Side-chain requirements of a nanobody designed against PilT

The starting design is a 116-residue nanobody modelled against helices and adjoining loops of the twitching motility protein PilT from Bacteroidota. All structures and changes in binding described here are computed predictions rather than measurements.

Target sequence: MNGRFLLDTNAVIGLLSGNAALLQLLKGAKWIGISVIVELEFLSFPQLSDSDAKLFAQFKSRVETISLDSTNEDLLQNIVRIRQKSKIKLPDAIIAATAMNENAALVSNDVSFNRIDHLNLLTF

Starting nanobody: EVQLVESGGGLVQAGGSLRLSCAASGSISDNNVMGWYRQAPGKQRVVVASIFRSGIAYYSNSVKGRFTISRDNAKNTVYLQMNSLKPEDTAVYYCWLRQGLFEQYWGQGTQVTVSS

Modelled complex:
């Protein structure tokens, strides 16, 4: 593949936990990214400690965070199309559309993503 | 500068339960993740479960639903409750602590043997 990977929230947690499959998959990565949705999901965990937030910030500084920008019409159109066609939840549709727009494989164990046409899904 | 002391391993019949404990001491920073790895004979050491200070937990697919990780932040201690044990859970279990992104520490390991 092109060495471009977008991580969902559980993939970030697994990577920070030392999951061997994730470490091997990302070893030669040319690009690693997350949607801003992943940042929001992590930072929204109930009673998140300041130290876990700092750990996430260290991780975030080593990857690209892709914002949801209203002027990015291609991304917005793809999110809408995915929602209409697959009935997937809006946060997941944003994550999937972001991976496709960035020409990246989505790294996730959530099998609901299998319902999305043309998404390159890599499980770990 | 960080020391990890495991306890609770042993021999158990299939279907049984064990509880592992690990106490960390030394120069421990607040930005740590604690957890358990295991190494079966002839296999690589792999993550079993981990837990962030906030209680966010990760489980490998092979143990999800059977094992429960917890931590006591005041004591810098992590616990692994292992239920419905199977012979394939037989391994040396290692306590693990990571500070920040890169600084890792390992315990000496405790043997868990599950007989059929």

Numbering is sequential along each chain, not by an antibody scheme. In the binder's CDR2, Phe52 lies against target Leu16, Asp52 and Leu55, and Ile56 against target Ile13, Phe42 and Phe45, while Ser54 hydrogen-bonds to target Ser49 and Asp52. Binder Tyr37, Ser50, Tyr58 and Arg98 form hydrogen bonds along the target's Leu16 to Asn19 stretch, and Leu101 and Phe102 of CDR3 reach target Arg62. Each design below mutates the best binder so far, called the reference, and is compared with it.

1. S54D with R98L has a strongly negative predicted effect. In the reference, Ser54 bonds to target Ser49 and Asp52, and Arg98 to the backbone of target Leu16; the variant cannot be placed reliably. Aspartate may repel Asp52, and leucine has no side-chain hydrogen-bond donor, but the two effects cannot be separated.

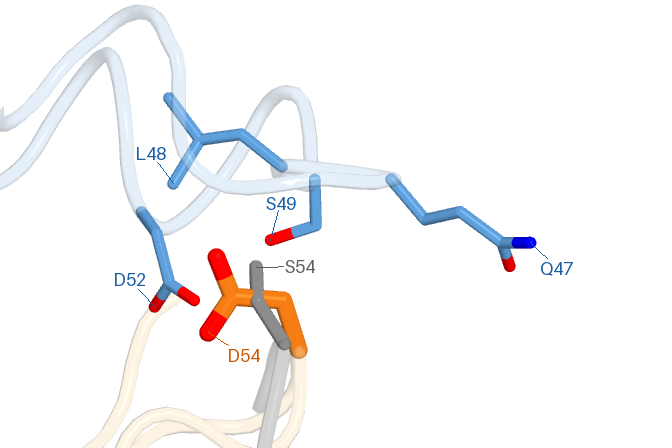
S54D is overlaid on the earlier pose, with the old side chain gray, the new one orange and target Gln47, Leu48, Ser49 and Asp52 blue. Throughout, dashed lines are the polar contacts of just the one model drawn; the text counts only contacts that most of the models share.

2. R98P is predicted to bind far worse, and no dependable complex emerges. Proline cannot reproduce the arginine's hydrogen bond to the backbone of target Leu16, and may also distort CDR3.

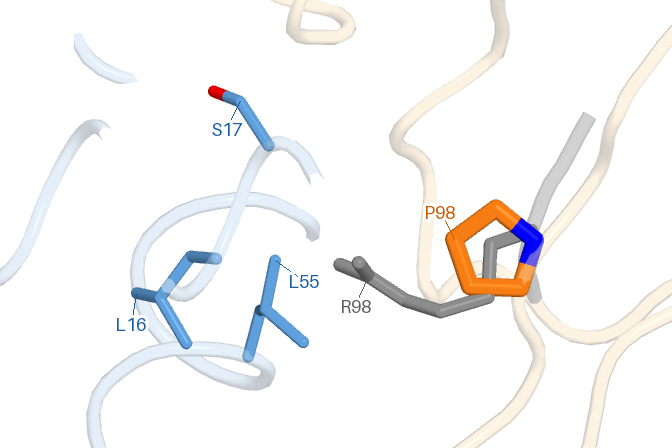
R98P is shown beside target Leu16, Ser17 and Leu55.

3. For R98W, the predicted effect is also strongly negative, leaving the binding mode uncertain. Bulk alone seems unable to replace arginine, whose flexible chain both touches target Leu16 and delivers a donor to its backbone.

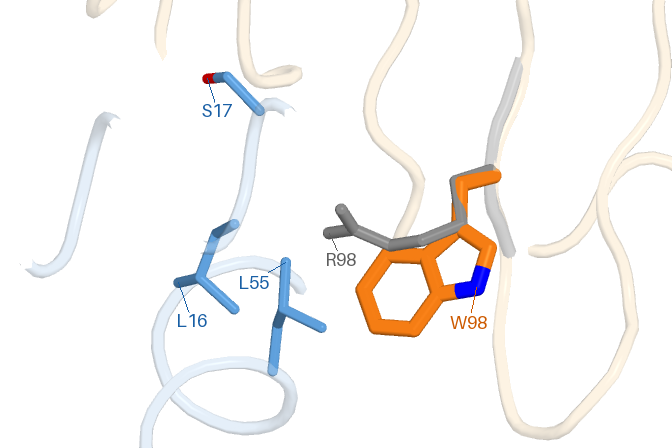
R98W is laid onto the earlier pose near target Leu16, Ser17 and Leu55.

4. Combining F52I and L101Y gives much worse predicted binding. Phe52 had rested on target Leu16, Asp52 and Leu55, and Leu101 on target Gln58, Phe59 and Arg62; the new contacts are unresolved. Isoleucine may underfill the first site, or tyrosine crowd the second.

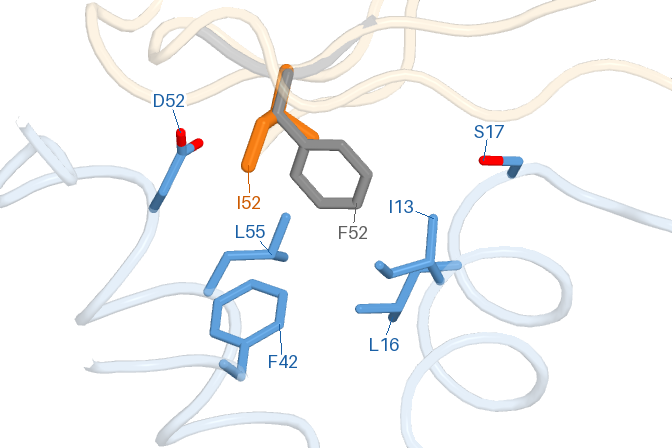
F52I is overlaid on the earlier pose among target Leu16, Phe42, Asp52 and Leu55.

5. D30E with S54T is predicted to bind far worse, with no trustworthy placement. Asp30 bonds to target Ser51 through its backbone, which glutamate could in principle preserve. Threonine's added methyl might disturb the bonds to target Ser49 and Asp52, although neither mutation is isolated.

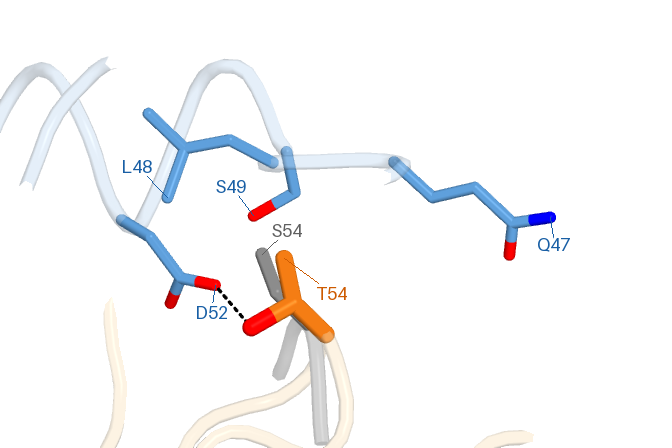
S54T appears with target Leu48, Ser49 and Asp52.

6. The predicted effect of R53I is positive, and this design becomes the reference. The backbone hydrogen bond to target Asp52 survives, and isoleucine adds packing against target Ser51. Arginine had made no steady side-chain contact, so its replacement probably sacrifices little.

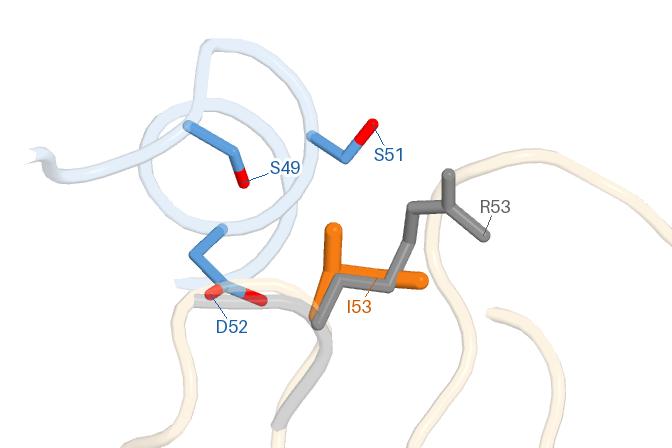
R53I is shown beside target Ser49, Ser51 and Asp52.

7. V33I is predicted to bind better and is carried forward with R53I. Valine only grazed target Leu55, whereas isoleucine packs against both Leu16 and Leu55, suggesting that its extra carbon fills a hydrophobic gap. Elsewhere, binder Phe52 gains contact with target Phe42 and binder Asn61 bonds to the backbone of target Phe124, while Ile53 loses its packing on target Ser51.

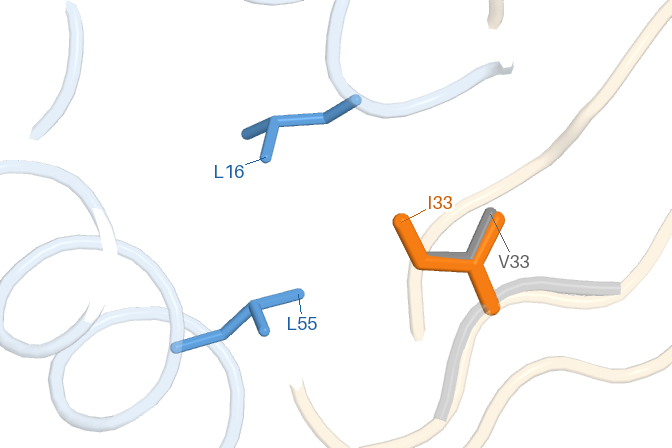
V33I is drawn with target Leu16 and Leu55.

8. I56D has a large negative predicted effect. Isoleucine had covered target Ile13, Phe42 and Phe45, and the variant finds no convincing position. Burying a carboxylate against this nonpolar patch probably costs hydration without supplying a polar partner.

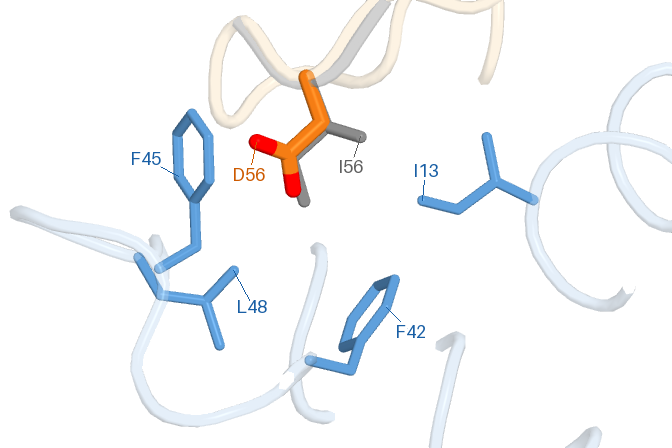
I56D is laid onto the earlier pose near target Ile13, Phe42 and Phe45.

9. With S50W and Y58W, predicted binding is far worse. Ser50 had bonded to target Ser17, while Tyr58 lay over target Ile13, Gly14 and Ser17 and bonded to Asn19. The new arrangement is uncertain, but both hydroxyls are gone and either indole could be too large.

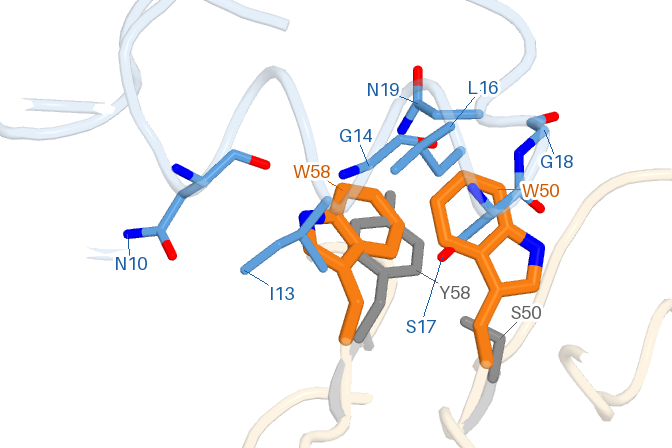
S50W and Y58W are overlaid on the earlier pose by target Ile13, Gly14, Ser17 and Asn19.

10. Q104N leaves predicted binding essentially unchanged and is not retained. Neither amide makes a lasting contact with the target from this CDR3 position, which is consistent with the neutral result.

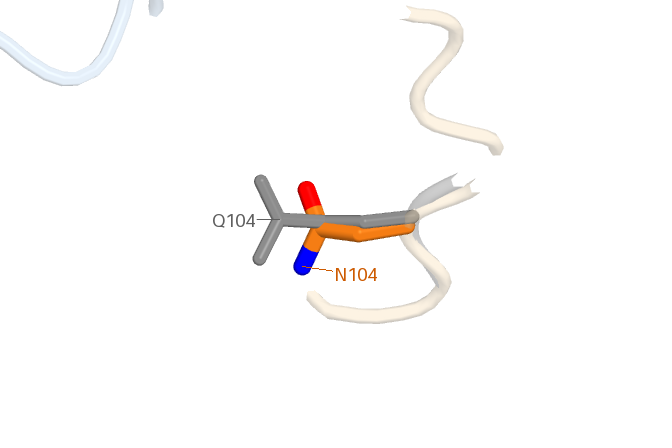
Q104N is shown with no target residue close enough to draw.

11. G100V is predicted to bind much worse. Glycine only brushes target Leu55 and Gln58, and the variant has no reliable placement, so contacts do not explain the loss. CDR3 may need glycine's small size or backbone freedom.

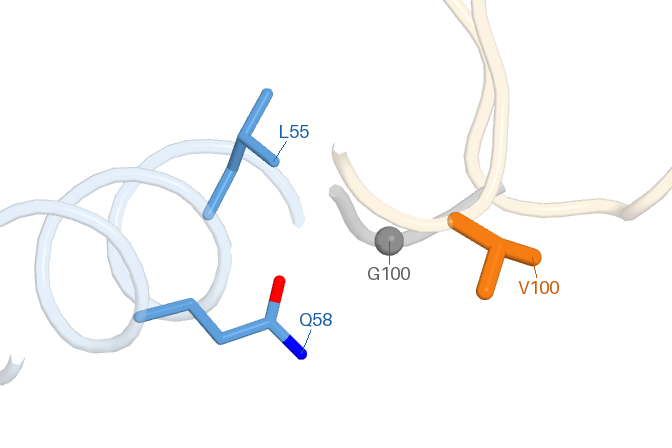
G100V appears near target Leu55 and Gln58.

12. The predicted effect of I33L with S54R is strongly negative, and the complex is poorly defined. Leucine changes the shape presented to target Leu16 and Leu55, while arginine replaces the small hydroxyl bonded to target Ser49 and Asp52. Either could be responsible; any attraction between arginine and Asp52 is apparently insufficient to compensate.

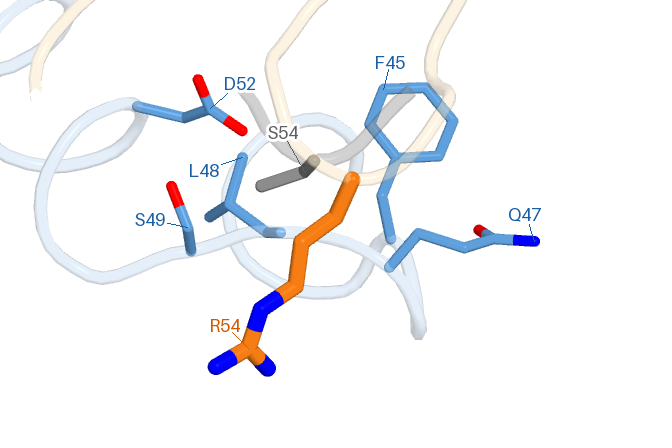
S54R is drawn with target Phe45, Leu48, Ser49 and Asp52.

13. S50A with I56V is predicted to bind far worse. Alanine touches target Ser17 but cannot keep the hydrogen bond, and valine retains target Ile13 and Phe45 but no longer reaches Phe42. Binder Ser54 also loses its bonds to target Ser49, and Tyr58 its packing on target Asn19. Together, two small truncations seem to loosen much of CDR2.

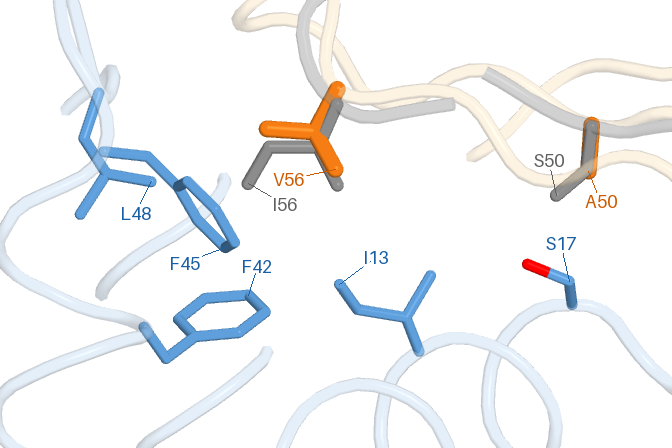
S50A and I56V are shown with target Ile13, Ser17, Phe42 and Phe45.

14. F52R has a strongly negative predicted effect and yields no credible complex. In the reference, the ring sits among target Ile13, Leu16, Phe42, Asp52 and Leu55. Although arginine might pair with Asp52, this largely hydrophobic site probably suits a flat, nonpolar ring better.

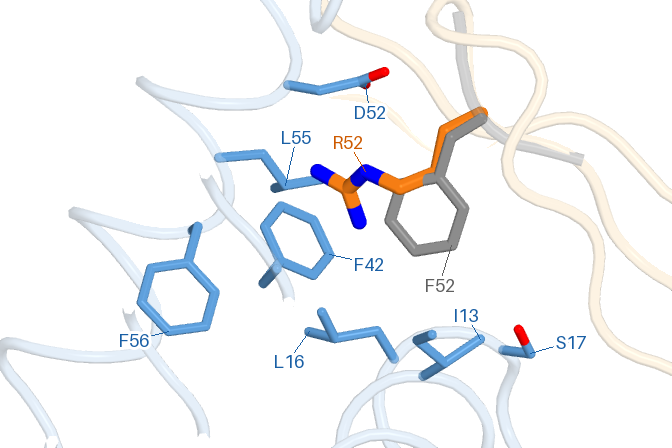
F52R is overlaid on the earlier pose among target Ile13, Leu16, Phe42, Asp52 and Leu55.

15. Predicted binding is much worse with R98F, whose position on the target is unsettled. Like proline and tryptophan, phenylalanine offers nonpolar surface without arginine's charge and reach, supporting the inference that the bond to the backbone of target Leu16 matters.

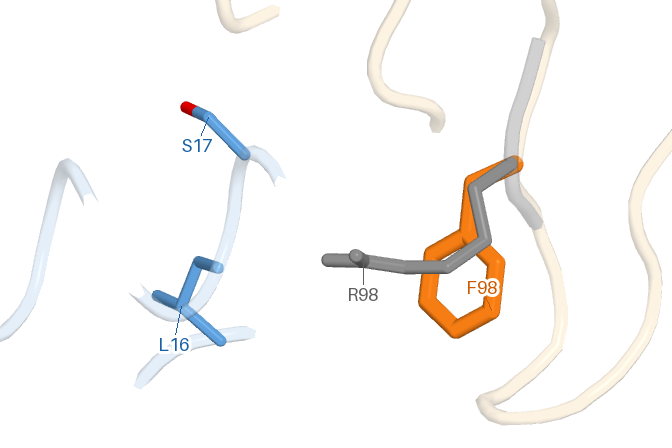
R98F is laid onto the earlier pose beside target Leu16 and Ser17.

16. F52L with Y58H is predicted to bind far worse, and its contacts cannot be assigned. Leucine may cover less of the site around target Leu16 and Phe42, and histidine may fall short of target Asn19. Their separate costs are unknown.

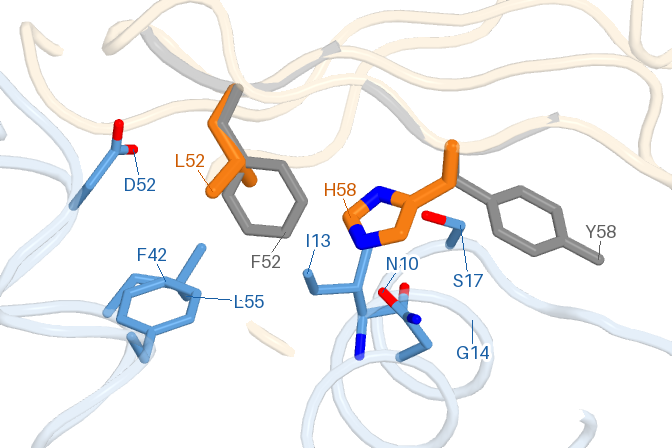
F52L and Y58H are overlaid on the earlier pose near target Ile13, Gly14, Ser17 and Phe42.

17. N31I with I53S has a positive predicted effect, and both mutations enter the reference. Ser53 keeps the backbone bond to target Asp52 and adds side-chain bonds to Ser49, Ser51 and Asp52. Asn31 had only skimmed the target, and Ile31 makes no steady contact. Binder Asn32 gains bonds to target Ser51 and Asp52, while Asp30 trades its bond to Ser51 for packing. Binder Phe52 and Tyr58 lose packing on target Leu55 and Asn19, respectively. The richer polar network may explain the gain, but neither mutation can be credited alone.

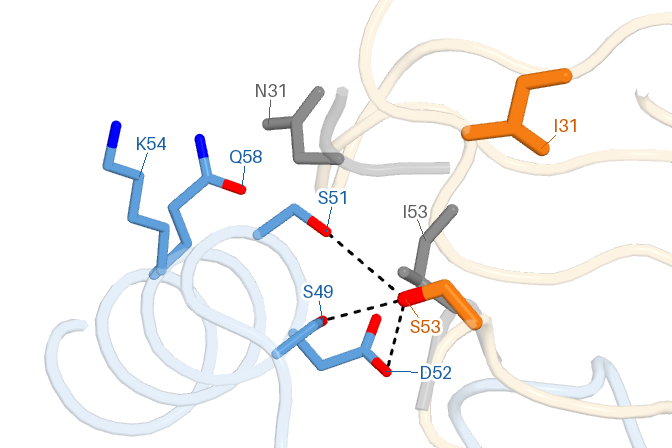
N31I and I53S are drawn with target Ser49, Ser51, Asp52, Lys54 and Gln58.

18. S53Y is predicted to bind about equally well, so serine stays. Tyrosine keeps the backbone bond to target Asp52 and replaces the side-chain bonds with packing on target Ser49, while binder Arg98 loses contact with target Leu55. The serine's hydrogen bonds therefore appear replaceable.

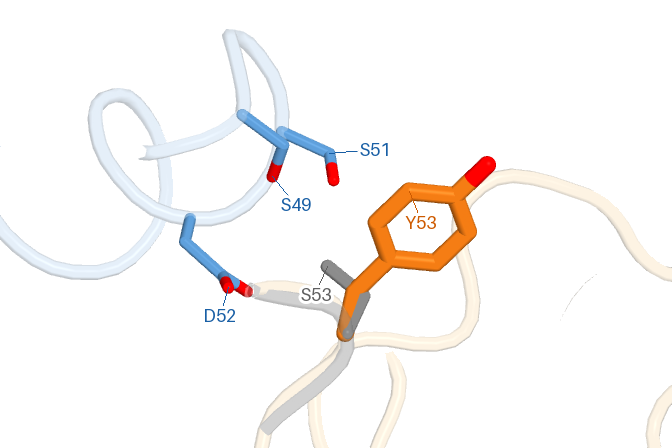
S53Y is shown beside target Ser49, Ser51 and Asp52.

The best design overall is design 17, which carries N31I, V33I and R53S relative to the start. It is predicted to bind far better than the starting nanobody, and its interface is modelled with confidence.

Final nanobody: EVQLVESGGGLVQAGGSLRLSCAASGSISDINIMGWYRQAPGKQRVVVASIFSSGIAYYSNSVKGRFTISRDNAKNTVYLQMNSLKPEDTAVYYCWLRQGLFEQYWGQGTQVTVSS

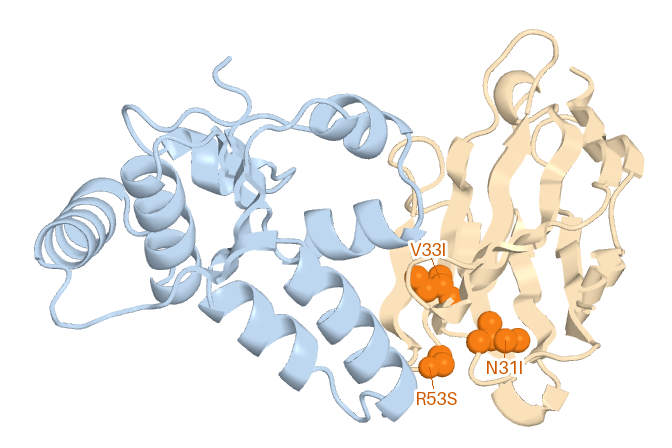
The whole final complex shows the target in pale blue and the binder in pale orange, with side chains that differ from the start as orange spheres.

The predictions favor a binder that covers the hydrophobic surface of target Ile13, Leu16, Phe42, Phe45 and Leu55 with isoleucines at 33 and 56 and phenylalanine at 52. Around this core they favor well-placed polar groups: Arg98 for the backbone of target Leu16, Ser50 for target Ser17, Tyr58 for target Asn19, and Ser54 for target Ser49 and Asp52. The evidence for binder positions 50, 54 and 58, however, comes only from paired mutations.

Binder position 53 is more permissive, keeping its backbone bond to target Asp52 with every side chain tried and faring similarly with serine or tyrosine. The predictions argue against charge at binder positions 52 and 56, hydrophobic replacements for Arg98, valine in place of Gly100, and trimming Ser50 and Ile56 together.